# Side-chain substitutions in a nanobody directed at a cysteine methyltransferase

A surface on which exposed leucine and methionine side chains lie among glutamines, carboxylates and loop backbone poses a mixed chemical problem: a binder must cover the nonpolar groups while compensating the polar ones for the water they lose. The site considered here belongs to a cysteine methyltransferase from Gammaproteobacteria, and the binder is a 122-residue nanobody. All structures and changes in binding are computed predictions, not measurements.

Target sequence: MEPTKDQKIWQVVLLIPAGKVASYGQVADMAGLGRQARYIGRALGKLPPGHSVPWYRVLRSNGQIAFPEGSPTFLKQKELLEQEGVEVISGKVQMRQFRWQP

Starting nanobody: QVQLVESGGGVVQPGRSLRLSCAASGFTGNIELQGWYRQAPGKQRELVASINNIYDTINYADSVKGRFTISRDNSKNTMYLQMNSLKPEDTAVYYCATAIFDYTTGKRDGHWGQGTQVTVSS

The predicted pose of the binder on its target:
């Protein structure tokens, strides 16, 4: 059975190792959707409650968390990244250190 | 510690076949996704084929549909990629990959093999 566009995106995110991060563009490219980052945010926003997909490992290409600083989602993403040893400083992850380089 | 060991790569002529194997060991959890990715020099790693155990789906890159078949033998924790009608464009390092739900940490973790070279040349 052929997976949906959303499922292709979720599958790539499942493969990001713990303690590593990826950009929206990297996820889109690996999902076979080109570098259209806007589809990634939408697909991750469709995840049902209780989902297992590690959405928080996905960041902007410069390492910034895409949500407004101080928002509930920002704080949750920061907390989850830090639990995996990924440092978040001023809303930004050092991509040279933490970007998944397959 | 999870280990993924690829085998079966090599040098072949166009039109020939190869079968890749990926043996998984050292895990305590559910395998949620199994797949093959490839990376040619200077290119991003791209999907070749995957089996998603969450949604019960199989995905192939358009460039390999009808030529490649992914399969698995759960009794051996081994995944296979049958590659028929090989073309020079299939030349790449092939990596097996898994997404595992780890029972002890409650986290999803992606694991990758070290890769096996496939070279198709006349």
């Amino acid at each position: 059975m052929e997976p949906t566009k959303d499922q292709k995106i979720w599958q790539v995110v499942l493969l990001i190792p713990a303690g590593k991060v990826a950009s929206y563009g990297q996820v889109a490219d690996m999902a076979g959707l080109g570098r259209q980052a806007r589809y990634i945010g939408r697909a991750l926003g469709k995840l049902p409650p209780g989902h297992s997909v590690p959405w928080y490992r996905v960041l902007r290409s410069n390492g910034q968390i895409a949500f407004p600083e101080g928002s509930p989602t920002f704080l949750k993403q920061k907390e989850l990244l830090e639990q995996e040893g990924v440092e978040v400083i001023s809303g930004k992850v050092q991509m040279r250190q933490f970007r998944w380089q397959p | 510690q999870v280990q993924l060991v690829e085998s079966g790569g090599g040098v072949v002529q166009p039109g020939r076949s190869l079968r890749l194997s990926c043996a998984a060991s050292g895990f305590t959890g559910n395998i949620e996704l199994q797949g093959w990715y490839r990376q040619a020099p200077g290119k991003q790693r791209e999907l070749v084929a995957s089996i998603n155990n969450i949604y019960d789906t199989i995905n192939y890159a358009d460039s390999v549909k009808g030529r490649f078949t992914i399969s698995r033998d759960n009794s051996k924790n081994t995944m296979y990629l049958q590659m028929n009608s090989l073309k020079p464009e299939d030349t790449a390092v092939y990596y097996c990959a898994t997404a595992i739900f780890d029972y002890t940490t409650g986290k999803r973790d992606g694991h990758w093999g070290q890769g096996t070279q496939v070279t198709v040349s006349s």

Numbering is sequential along each chain, not by an antibody scheme, and residues belong to the nanobody unless assigned to the target. In the starting model, L33, Y37, A97, A99 and W112 cover a patch formed by target L14, L15 and M30. CDR2 meets target Q11 and the target's N-terminus, while CDR3 reaches target S52, R57 and E84. Each variant is built on the best design so far, called the parent, and compared with it.

(1) Next to the parent, Y55H+K107N+R108E is predicted to bind worse. In the parent, Y55 lies against target Q7 and W10, K107 forms a salt bridge with target E84, and R108 hydrogen-bonds to target S52. The variant cannot be placed reliably, but making CDR3 more negative near a target carboxylate is a plausible cost.

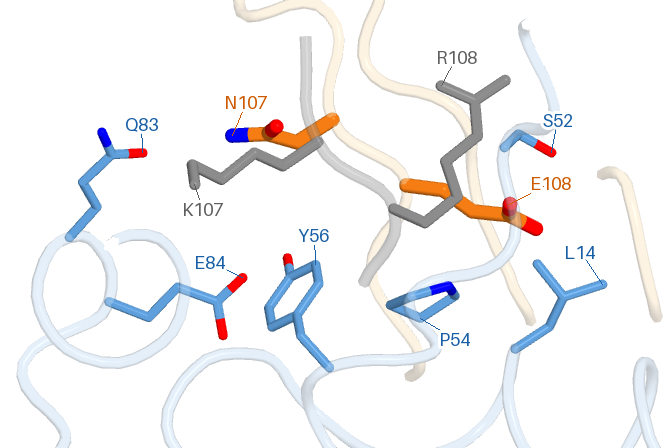
R108E and K107N on the parent's pose near target S52, P54 and E84, with old side chains gray, new ones orange and target residues blue. In every panel, a dashed line is a polar contact in that particular model; some don't hold up in repeat predictions, and the text doesn't count them.

(2) The computed effect of L33Y+A97Y+A99M on binding is unfavorable. All three original side chains rest on the helix bearing target Q11, L14 and L15. Enlarging them together may overfill that space, although no dependable pose confirms it.

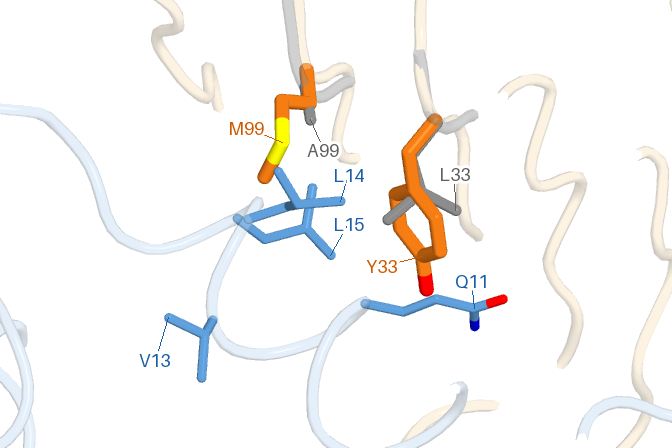
L33Y and A99M on the parent's pose, beside target Q11, L14 and L15.

(3) Carrying L33W+N59Q+G110A, the nanobody is expected to bind less readily. In the parent, L33 contacts target Q11 and L15, N59 meets target P3, and G110 grazes target L14 through P17. The new geometry is uncertain, so crowding around target L15 is only a conjecture.

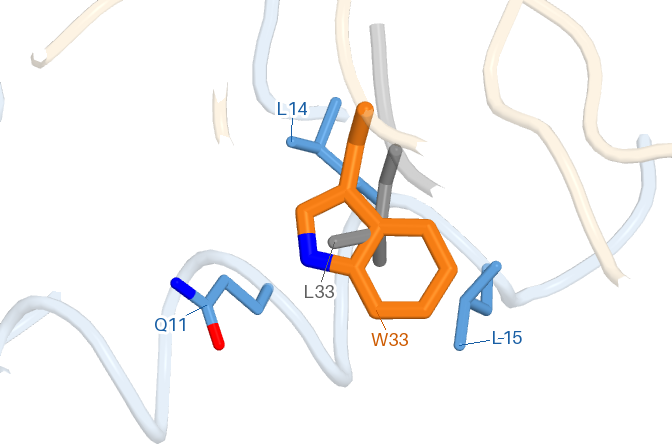
L33W with target Q11, L14 and L15.

(4) Introducing K107R+R108P gives a large improvement in predicted binding. In CDR3, R107 trades the lysine's salt bridge to target E84 for a hydrogen bond to target Q83 and packing against both. P108 gives up the arginine's contacts with target L14 and S52, settles against target P54 and keeps the backbone hydrogen bond to target R57; F101 now reaches target S52. Proline may hold the loop in a suitable shape, but the two contributions cannot be separated. This variant becomes the parent.

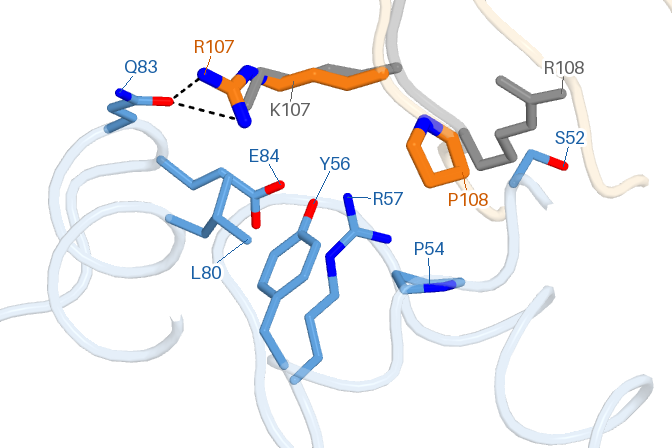
R108P and K107R with target P54, R57, Q83 and E84.

(5) The I58L+T98P+R107S variant is modelled as associating far less readily than the parent, and its placement is unresolved. In the parent, I58 pairs through its backbone with target M1, and T98 skims target L15. Serine is probably too short to reproduce the contacts of R107 with target Q83 and E84, and proline may distort the base of CDR3.

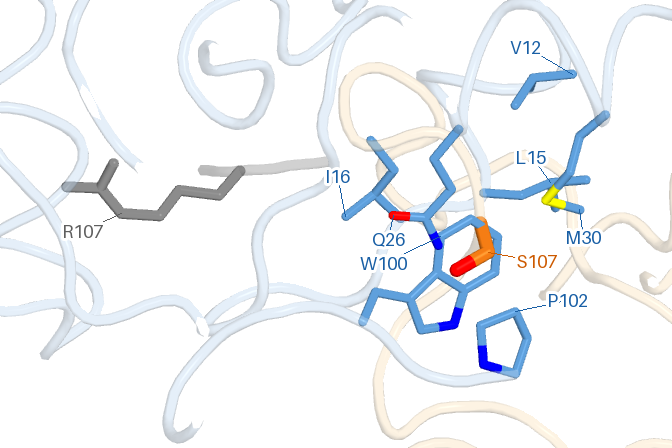
R107S on the parent's pose, with target L15, M30 and W100.

(6) L33F+A97G+G110Y appears strongly detrimental to predicted binding. All three positions adjoin target L15 in the parent. No trustworthy complex emerges, but the aromatic rings may obstruct the approach to this leucine, while glycine removes the methyl group with which A97 touches it.

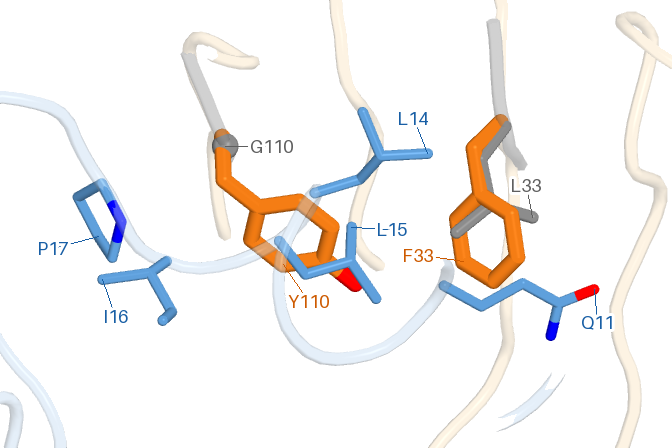
G110Y and L33F on the parent's pose, near target Q11, L15 and P17.

(7) Compared with the parent, S50Q+P108Y+G110F is predicted to bind far worse. It replaces the serine that hydrogen-bonds to target Q11, the proline against target P54 and the glycine beside target L14 through A18. Every replacement is larger, which suggests steric interference, though the bound arrangement is undetermined.

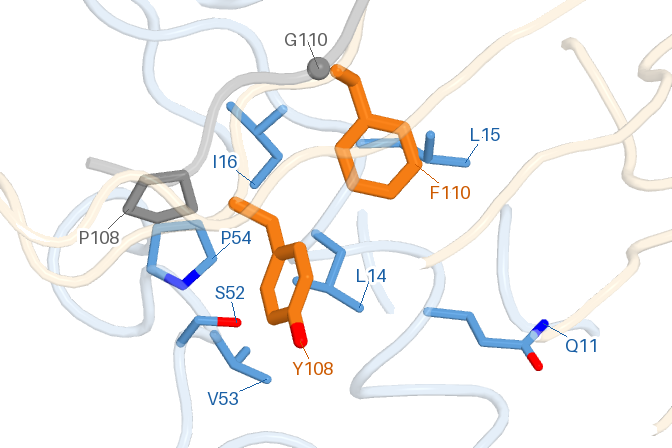
P108Y and G110F on the parent's pose, near target L14, L15 and P54.

(8) For N59Y+G110I, the computed effect on binding is strongly unfavorable, and the model offers no secure pose. Branched isoleucine may not fit where glycine passes target L14 through A18. Tyrosine could also disturb the contact of CDR2 position 59 with target P3.

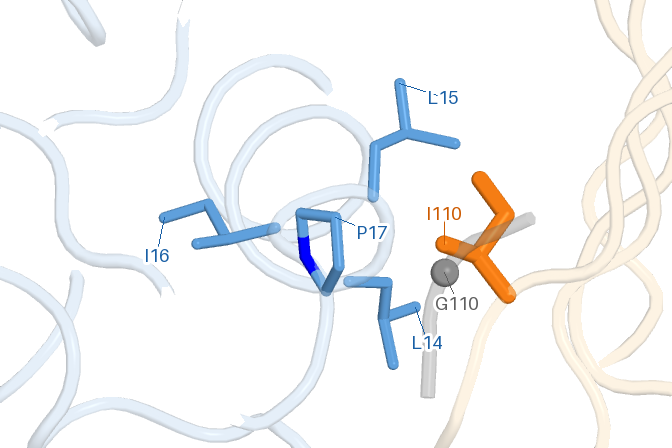
G110I with target L14, L15, I16 and P17.

(9) With L33V+Y55V+F101Y, the nanobody is expected to bind about as before. V33 keeps target Q11 but loses target L15, V55 leaves target W10 and scarcely reaches target Q7, and Y101 retains target S52. Elsewhere, CDR2 loses contacts with target M1 and P3, while A99 gains target L15 and R107 forms a salt bridge with target E84. Gains and losses may cancel, and the parent is retained.

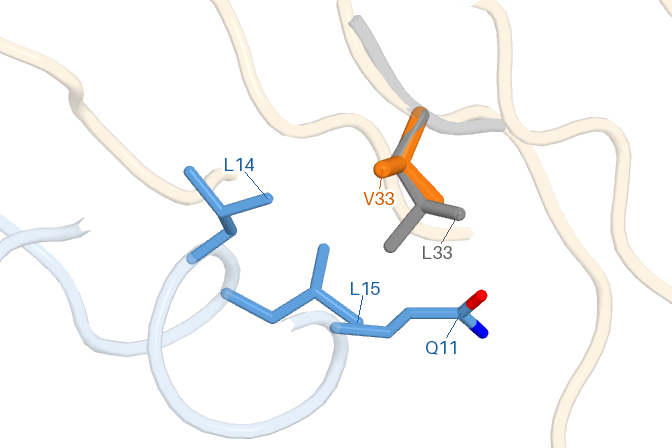
L33V with target Q11, L14 and L15.

(10) Introducing N52V+T98R produces no appreciable shift in predicted binding. V52 still lies against target Q11 but cannot make the asparagine's hydrogen bond, suggesting that this bond is dispensable here. R98, like the threonine, only brushes target L15. Some contacts with target M1, P3 and M30 also lapse, and neither substitution is kept.

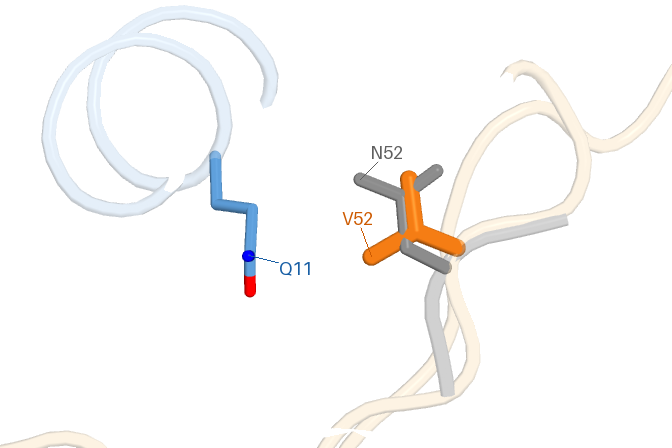
N52V with target Q11.

(11) The N30R+I54L+Y55V variant is modelled as associating more readily than the parent. Whereas I54 hardly engages the target, L54 packs against target W10, the contact lost when Y55 becomes valine. V55 keeps target Q7, and R30 in CDR1 comes marginally within reach of target S52. Hydrogen bonding to the backbone of target M1 shifts from I58 to N59 and Y60. A reseating of CDR2 may explain the gain, and all three substitutions are carried forward.

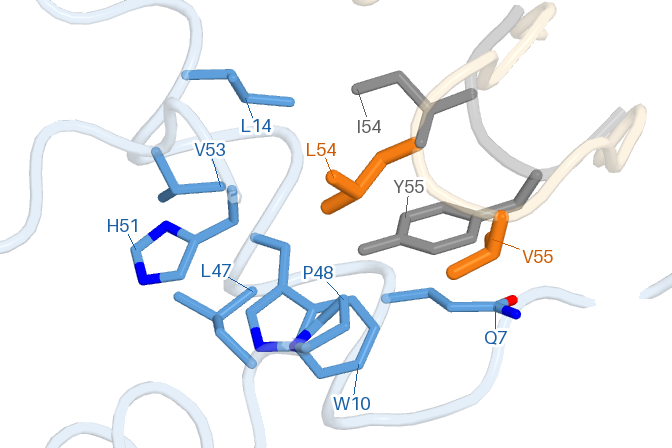
Y55V and I54L with target Q7, W10 and L14.

(12) L33V+V55Y+F101Y appears beneficial to predicted binding. The smaller V33 preserves contact with target Q11, L14 and L15, the restored Y55 spans target Q7 and W10, and Y101 rests on target S52, which F101 only grazes in this parent. N52 gains a hydrogen bond to target Q11, while N59 and Y60 release target M1. Variant 9 shares V33 and Y101 without benefit, so the gain may depend on Y55 or on the inherited R30 and L54. This variant becomes the parent.

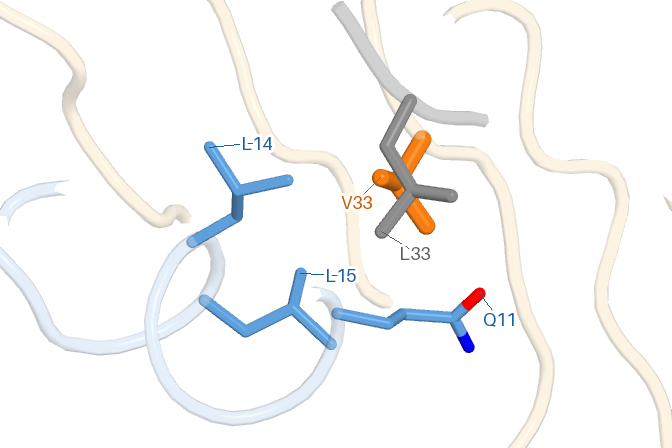
L33V beside target Q11, L14 and L15.

(13) Next to the parent, V33E+L54F+P108L is predicted to bind far worse and has no well-defined pose. Glutamate would bring a charge against target L14 and L15, where shedding its water is probably costly. The other substitutions may disturb L54, now on target L14, and the fit of position 108 against target P54.

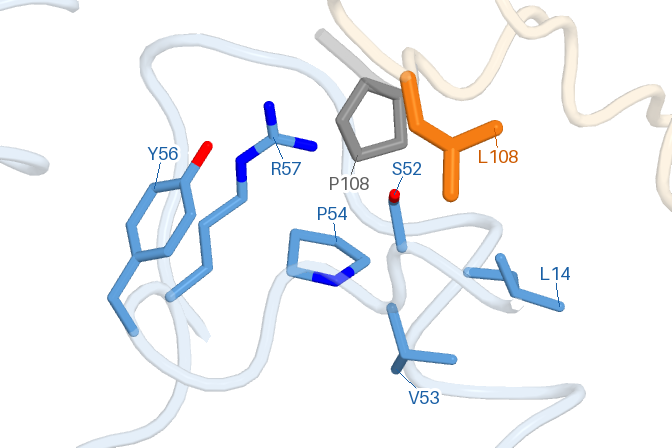
P108L with target S52, P54 and R57.

(14) The calculated effect of S50G+N52I+G110A on binding is unfavorable. Positions 50 and 52 lose their hydrogen bonds to target Q11, although N59 acquires one. I52 packs against target Q7 and Q11 and A110 against target L15, while I58 loses its backbone pairing with target M1. The added nonpolar contact apparently fails to repay these disturbances.

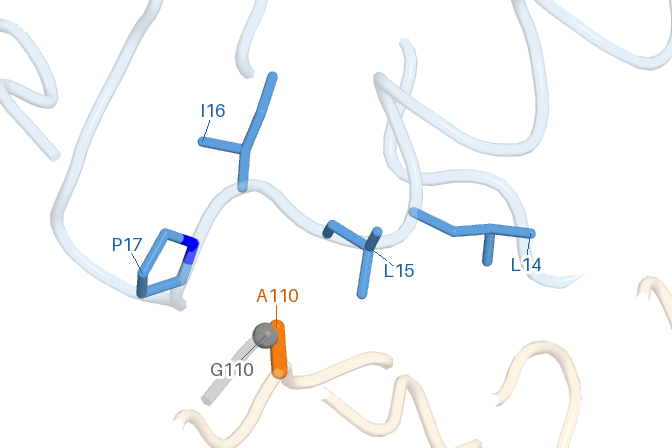
G110A with target L14, L15, I16 and P17.

(15) Bearing A99N+G110N, the nanobody is expected to bind far less readily. Both CDR3 positions face target L14 and L15 in the parent. Larger, polar amides probably suit this close nonpolar surface poorly, but no reliable structure supports the inference.

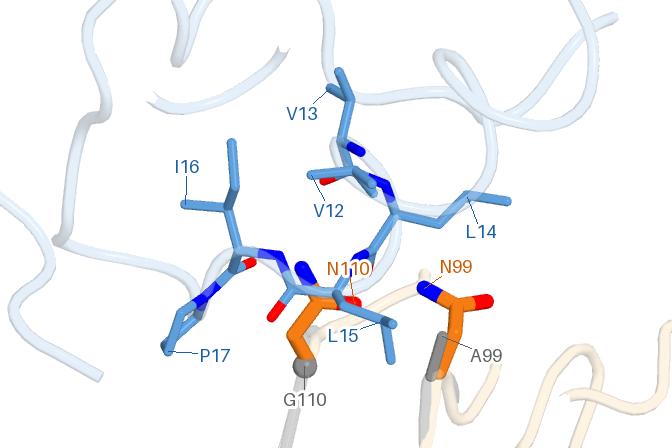
G110N and A99N on the parent's pose, near target L14, L15 and I16.

(16) Introducing E32N+A99I brings a large decline in predicted binding. In CDR1, N32 loses the glutamate's hydrogen bond to target S52. I99 keeps target L14 and L15 and adds target Q11, yet V33 loses both leucines and N52 its bond to target Q11. Isoleucine may gain its contact by displacing its neighbours, though the loss at position 32 could matter as much.

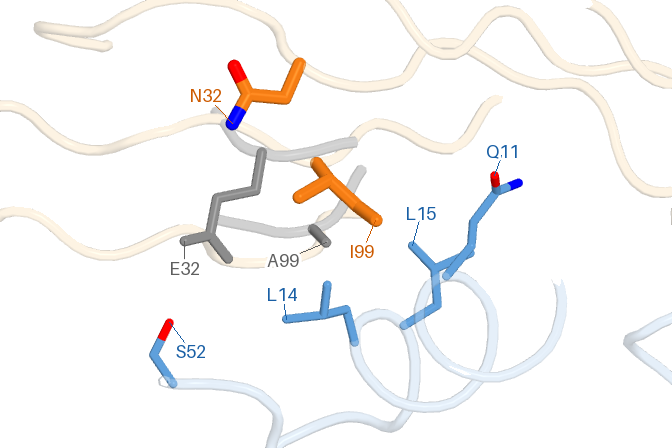
A99I and E32N with target Q11, L14, L15 and S52.

(17) The S50N+R107N+G110W variant is modelled as associating far less readily than the parent, with no credible pose. Tryptophan is unlikely to fit the glycine's place beside target L14 through A18. The hydrogen bonds of S50 to target Q11 and of R107 to target Q83 are also at risk.

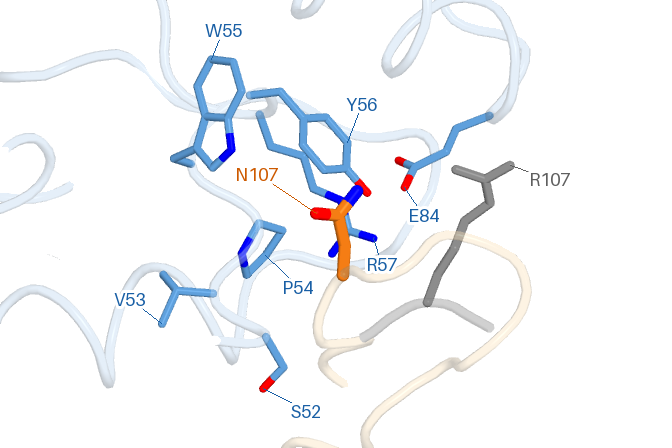
R107N on the parent's pose, with target P54, R57 and E84.

(18) A97I+D109N appears largely inconsequential for predicted binding. N109 keeps the aspartate's packing and hydrogen bond to the backbone of target A18, so the charge seems unnecessary. I97 engages target L15 more fully than alanine does, but V33, Y37 and A99 lose that leucine, while new contacts form with target M30 and P102. Contact seems merely redistributed, and the parent stands.

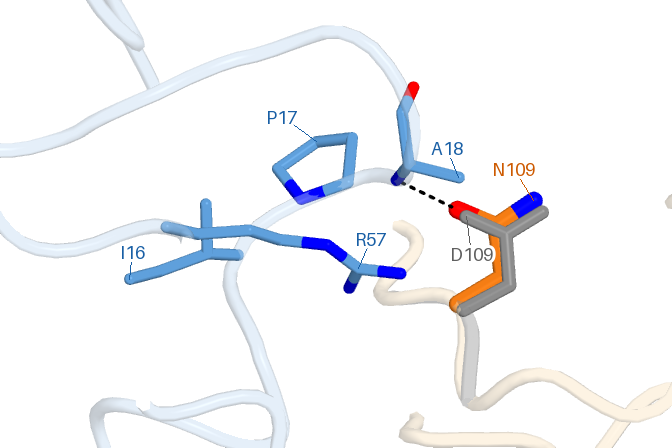
D109N with target P17, A18 and R57.

The best design overall is variant 12, which differs from the start by N30R+L33V+I54L+F101Y+K107R+R108P and is predicted to bind far better, with a confidently modelled interface.

Final nanobody: QVQLVESGGGVVQPGRSLRLSCAASGFTGRIEVQGWYRQAPGKQRELVASINNLYDTINYADSVKGRFTISRDNSKNTMYLQMNSLKPEDTAVYYCATAIYDYTTGRPDGHWGQGTQVTVSS

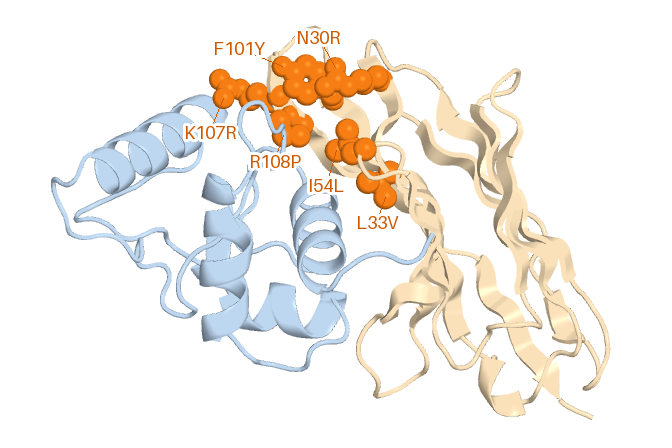
The final complex, with the target pale blue, the nanobody pale orange and side chains that differ from the start as orange spheres.

The predictions favor compact nonpolar residues over target L14 and L15: V33, A99 and G110, flanked by L54 and by framework Y37 and W112, which also cover target M30. Around this centre they favor S50 as a hydrogen-bond partner for target Q11, aromatic Y55 against target Q7 and W10, and E32 and Y101 at target S52. The clearest predicted gain comes from pairing R107, which reaches target Q83 and E84, with P108 against target P54. Position 109 can meet the backbone of target A18 with either an acid or an amide.

Because every variant combines substitutions, individual preferences remain inferences. The most consistent is to keep glycine at 110, since every variant that replaces it ranks lower. The predictions also argue against aromatic or acidic residues at 33, enlargement at 99, short polar side chains at 107, and removing the hydrogen-bonding groups at 50 and 52 together.